Mutating a minibinder against a thioredoxin family protein

The target is a thioredoxin family protein from Actinomycetota.

Target sequence: MDVELLYFDQCPHWRLADERLREALTAVGRADQSISYVQVDTAEDAAGSGFAGSPTILVNGRDPFRAPGPTPGGLSCRLFSTPNGLAGSPTVEQLSSVLR

Starting binder: NPALRRAIRRLIREIRRLLRRYLRENEDGGESEETREQVKFLVMVVIQYIQQEEFEDAVELIDLIMKNNEGNPSVVRIFSEIKRAVRRFMRAQ

In silico complex, binder last:
């Protein structure tokens, strides 16, 4: 399994997403799974990757989360649809579901 | 285009003014701290769309925000005001 976290540093929720991702990996029995962190600094970096706004989480090279609205065309914060509304990170439960 | 960039900066200043008014008017317990922080974040995302000249997508995002917050009149109001500002800007271009 490959797990990547793509982030734009000015979108602060990527740190929360990292914490939740690590928690979810532990919860599904994958505590030894490494995470590849990719900082996205330019629009060219974004265009050459699976980046859909910060944070983007790729599981085996694929983004498992459906965007709740339009996908940004560059360096921007990402929104997730969660049971509690629009947020800057998936829940631990949402991450656990895609990591099993 | 320098003229477009100046117009974008004016629009962003207006949006930030609307956000500051919302935060002042809701400071004294009308909104939870969590709701105020969420609104700050969502306004920042709208501004990022505008900075990247994604104006129609910014409007679509605002509509989604308003739908997801339809039970909170203060949140619907600020995003309705932001939507009107963005549409006025788009017509002037």

All structures and outcomes described here are computed predictions, not laboratory measurements.

The first step applies p.Gln48Met/p.Gln52His to the starting binder, our initial parent; predicted binding deteriorates. In binder helix 2, Gln48 and Gln52 hydrogen-bond to the backbone of target Cys77 and Leu75, respectively. The variant cannot be placed reliably, so its contacts are unknown. Losing amides suited to an exposed loop backbone may be the cause. The parent stays.

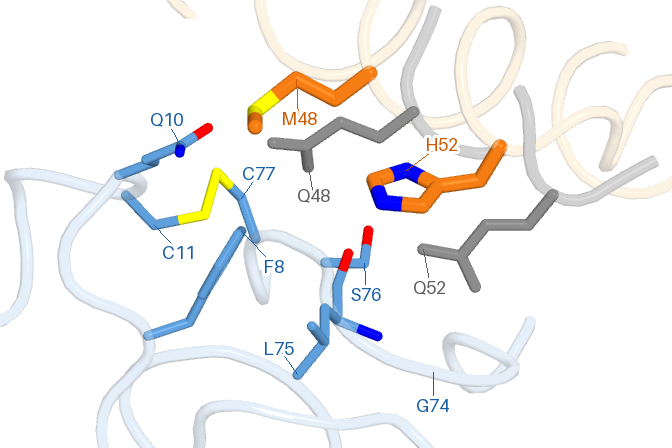
Mutations p.Gln48Met/p.Gln52His near target Leu75 and Cys77, with old side chains gray, new ones orange and target residues blue. Here and below, any dashes link polar atoms that lie close in one sampled model; the text follows the consensus of the predictions, so the two can differ.

In p.Tyr49Phe versus the parent, the predicted advantage goes to the variant. Binder Tyr49, in helix 2, hydrogen-bonds to the backbone of target Pro70 and rests against Pro72. Phenylalanine gives up that bond but lies against both prolines, whose nonpolar rings plausibly suit an aromatic face. Binder Glu54 also gains a hydrogen bond to the backbone of target Gly73. This variant becomes the parent.

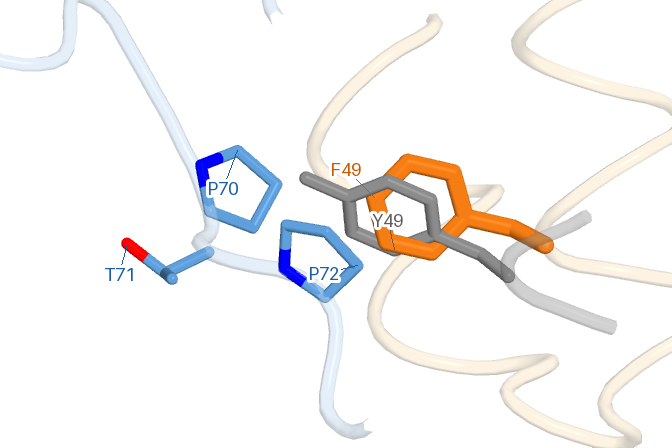
Mutation p.Tyr49Phe beside target Pro70, Thr71 and Pro72.

The binder bearing p.Gln52Asn/p.Asn69Leu is predicted to outperform the parent. Its shorter Asn52 keeps the backbone hydrogen bond to target Leu75 and adds contact with Gly74. Binder position 69, in helix 3, has no lasting target contact before or after. A compact amide may fit this loop more closely, but neither mutation is tested alone. Both are carried forward.

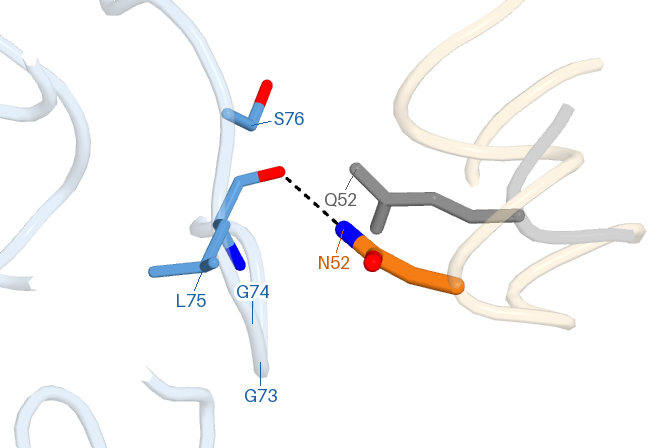
Mutation p.Gln52Asn beside target Gly74 and Leu75.

The mutation p.Met44Leu is roughly neutral for predicted binding. Met44, in binder helix 2, only grazes target Pro12 and Cys77, and leucine just brushes Cys77. Exchanging hydrophobic side chains at so marginal a contact seems to matter little, and Met44 is retained.

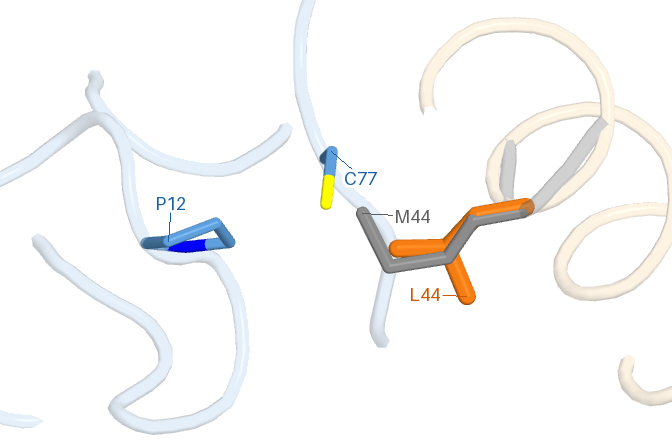
Mutation p.Met44Leu with target Pro12 and Cys77.

For p.Lys40Glu/p.Phe49Trp, the modelled effect on binding is strongly unfavorable. Binder position 40, in helix 2, makes no persistent target contact with either charge. Trp49 still meets target Pro70 and Pro72 and adds a hydrogen bond to Ser76, but binder Asn52 loses target Gly74 and binder Leu61 loses target Pro70. The larger ring may disturb its neighbors, or the charge reversal may be costly. Neither mutation is kept.

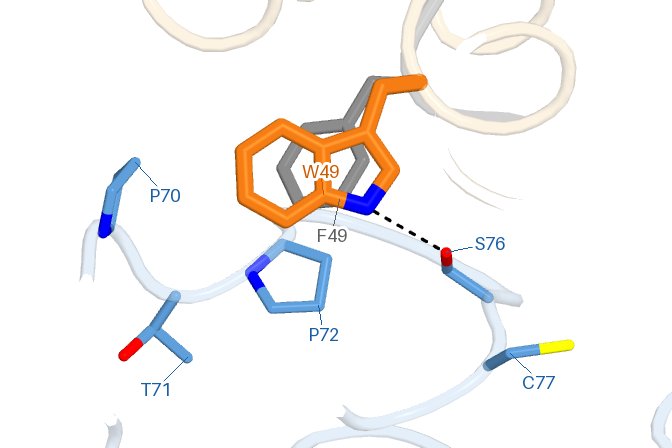
Mutation p.Phe49Trp with target Pro70, Pro72 and Ser76.

The p.Glu54Tyr/p.Asn68Thr variant's predicted binding falls short of the parent's. In the loop between binder helices 2 and 3, Tyr54 touches target Pro72 as glutamate does, but lacks its hydrogen bond to the Gly73 backbone. In helix 3, Thr68 preserves the contact with target Leu86. The missing bond may contribute, as may lost packing between binder Phe41 and target Cys77. The parent is unchanged.

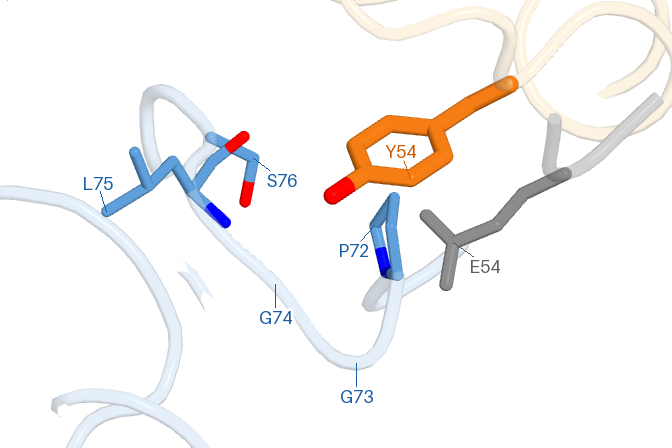
Mutation p.Glu54Tyr near target Pro72 and Gly73.

With p.Glu54Gln/p.Asp57Val, predicted binding deteriorates sharply relative to the parent. Binder Glu54 normally holds target Pro72 and Gly73, while Asp57, in helix 3, sits against target Pro70. No trustworthy arrangement emerges for the variant. Both mutations remove a negative charge, which hints that at least one carboxylate matters without showing which. The pair is dropped.

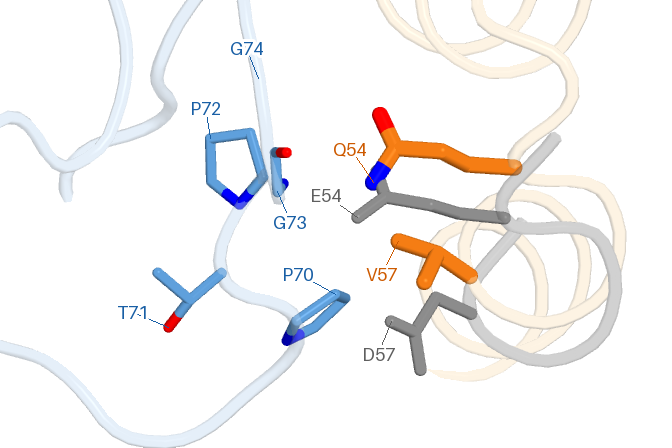
Mutations p.Glu54Gln/p.Asp57Val along the target loop from Pro70 to Gly74.

Setting p.Phe49Arg against the parent gives the variant the advantage in computed binding. Binder Arg49 keeps the contact with target Pro72 and replaces packing against Pro70 with a hydrogen bond to its backbone. Tyrosine makes such a bond too, yet ranks below phenylalanine, so the bond alone is no explanation. Arginine's flexible stem and charged tip may combine packing and bonding more comfortably. Elsewhere, target Leu86 trades contact with binder Leu64 for Leu42. Arg49 enters the parent.

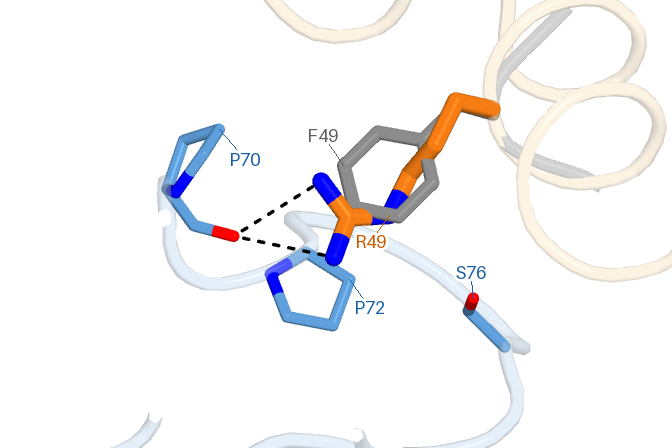
Mutation p.Phe49Arg with target Pro70, Pro72 and Ser76.

The binder carrying p.Glu54Ile is predicted to underperform the parent by a wide margin. Isoleucine still touches target Pro72, but its hydrocarbon side chain cannot hydrogen-bond to the Gly73 backbone. The bonds from binder Gln48 to target Ser76 and from binder Arg49 to target Pro70 also disappear. This step isolates position 54 and suggests that glutamate supports a wider polar network. Glu54 stays.

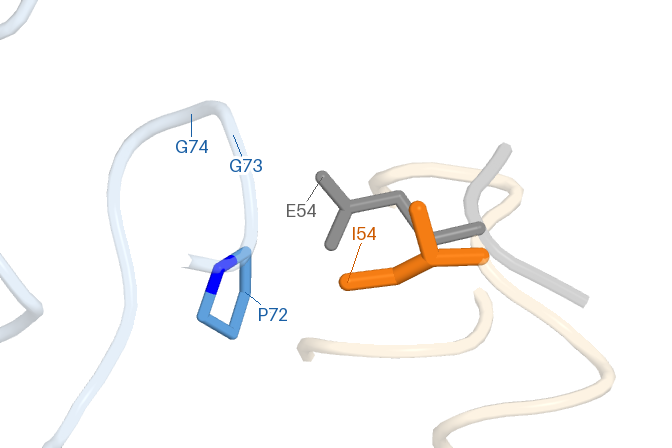
Mutation p.Glu54Ile beside target Pro72, Gly73 and Gly74.

The pair p.Arg49Ser/p.Asp57Trp is highly unfavorable for predicted binding. In the parent, both binder residues meet target Pro70, and Arg49 also reaches Pro72. The variant's placement is too uncertain to assign contacts. Serine may be too short to reach the loop, or tryptophan too bulky to fit beside it. Both are discarded.

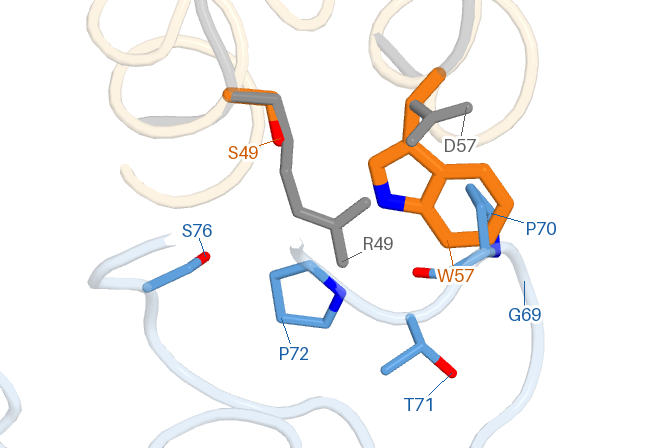
Mutations p.Arg49Ser/p.Asp57Trp overlaid on the parent's pose, with target Pro70, Pro72 and Ser76.

For p.Val45Glu/p.Asp57Asn, the computed effect on binding is very unfavorable. Val45, in binder helix 2, only skims the target, whereas glutamate presses against target Cys77 and Leu79. Binder Asn57 stays on target Pro70 and adds a backbone hydrogen bond to Thr71. New contacts need not help: a charge against nonpolar side chains probably pays a price for shedding water, and binder Phe41 and Leu42 lose target Cys77 and Leu79, respectively. Either mutation could be responsible, and the parent stands.

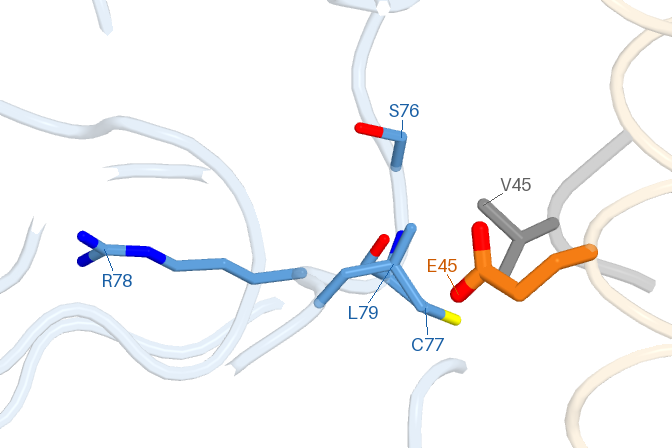
Mutation p.Val45Glu near target Cys77 and Leu79.

The p.Gln38Val/p.Gln48Asn variant's predicted binding trails far behind the parent's. Gln38, in binder helix 2, normally hydrogen-bonds to the backbone of target Leu86, while binder Gln48 bonds to target Ser76 and the Cys77 backbone. The variant yields no dependable complex. Valine has no polar group and asparagine has less reach than glutamine, so either could break a connection. Neither is adopted.

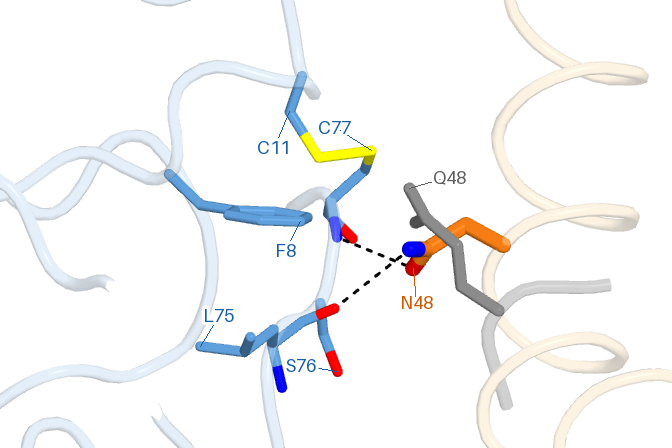
Mutation p.Gln48Asn with target Ser76 and Cys77.

With p.Phe41Leu, modelled binding deteriorates relative to the parent. From binder helix 2, Phe41 spans target His13, Cys77, Leu79 and Gly88. Leucine keeps target His13 and Leu79 and picks up Ala87, but loses Cys77 and Gly88. This patch appears to reward a broad, flat ring beyond simple hydrophobicity, and Phe41 remains.

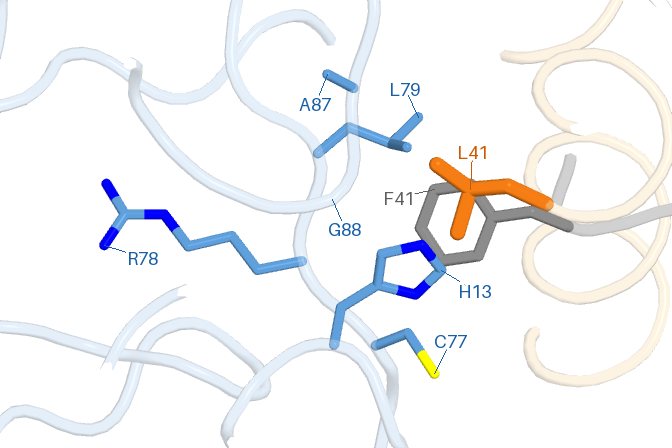
Mutation p.Phe41Leu among target His13, Cys77, Leu79, Ala87 and Gly88.

Comparing p.Asn1Ser/p.Glu27Ala with the parent gives a near tie in predicted binding. Both positions lie in binder loops, and neither engages the target consistently before or after mutation, which probably explains the indifference. The parent is kept.

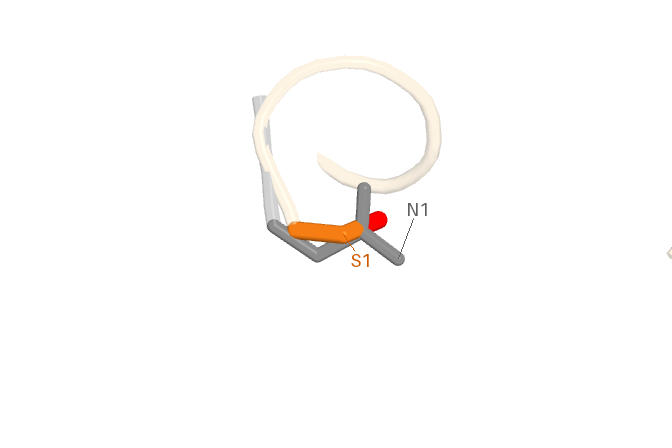
Mutation p.Asn1Ser, with no target residue near enough to draw.

The binder bearing p.Gln38Leu/p.Leu64Val is predicted to outperform the parent. Leu38 gives up the hydrogen bond to the backbone of target Leu86 and only lightly touches that residue. In binder helix 3, the smaller Val64 keeps leucine's contact with target Pro68. Binder Leu42 also loses target Leu86, so the contacts do not explain the gain, though the Gln38 bond is evidently dispensable in this pairing. Both mutations are carried forward.

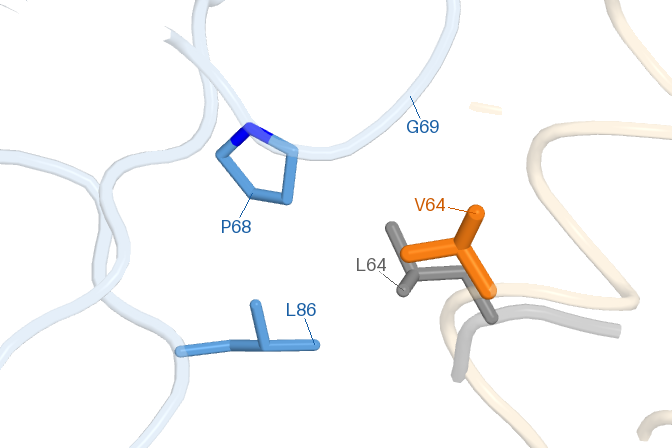
Mutation p.Leu64Val with target Pro68, Gly69 and Leu86.

On its own, p.Glu27Ala is essentially neutral for predicted binding. Neither glutamate nor alanine forms a stable target contact from this binder loop, consistent with the earlier paired step. The mutation is not retained.

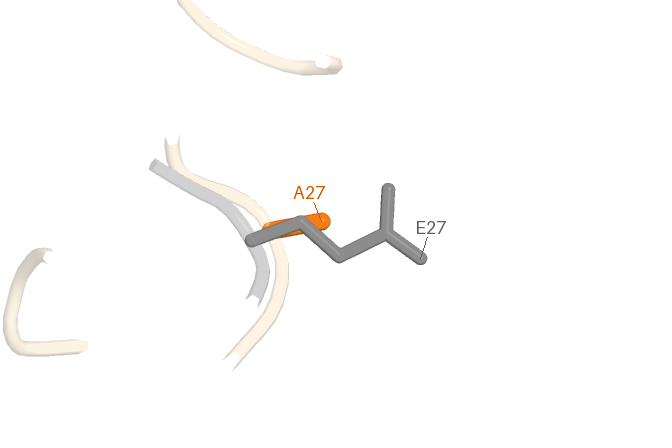
Mutation p.Glu27Ala, with no target residue within drawing range.

The best design overall carries p.Gln38Leu/p.Tyr49Arg/p.Gln52Asn/p.Leu64Val/p.Asn69Leu. Its predicted binding is far better than that of the starting binder, and its interface is modelled with confidence.

Final binder: NPALRRAIRRLIREIRRLLRRYLRENEDGGESEETRELVKFLVMVVIQRIQNEEFEDAVELIDVIMKNLEGNPSVVRIFSEIKRAVRRFMRAQ

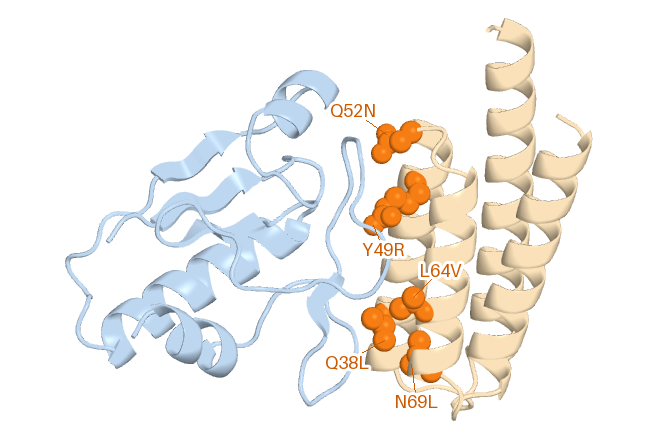
The final complex, with the target pale blue, the binder pale orange and side chains that differ from the start as orange spheres.

Against this target, the predictions favor a hydrophobic anchor beside polar side chains that bond to loop backbone. The anchor is an aromatic ring at binder position 41, covering target His13, Cys77, Leu79 and Gly88, with binder Leu42 alongside. The binder's polar set comprises Gln48 for target Ser76 and Cys77, Arg49 for target Pro70 and, in the final model, Ser76, Asn52 for target Leu75, and Glu54 for target Gly73. Single mutations support Phe41, Arg49 and Glu54, whereas the case for the amides at 48 and 52 rests on paired changes. Binder helix 3 completes the surface, with Asp57 and Glu60 on target Pro70, Val64 on target Pro68 and Asn68 on target Leu86.

The predictions disfavor trading the binder's ring at 41 for leucine or making 54 hydrophobic. Less certainly, since the mutations come in pairs, they also argue against replacing Gln48 or Asp57, placing a negative charge at 45, or putting tryptophan or serine at 49.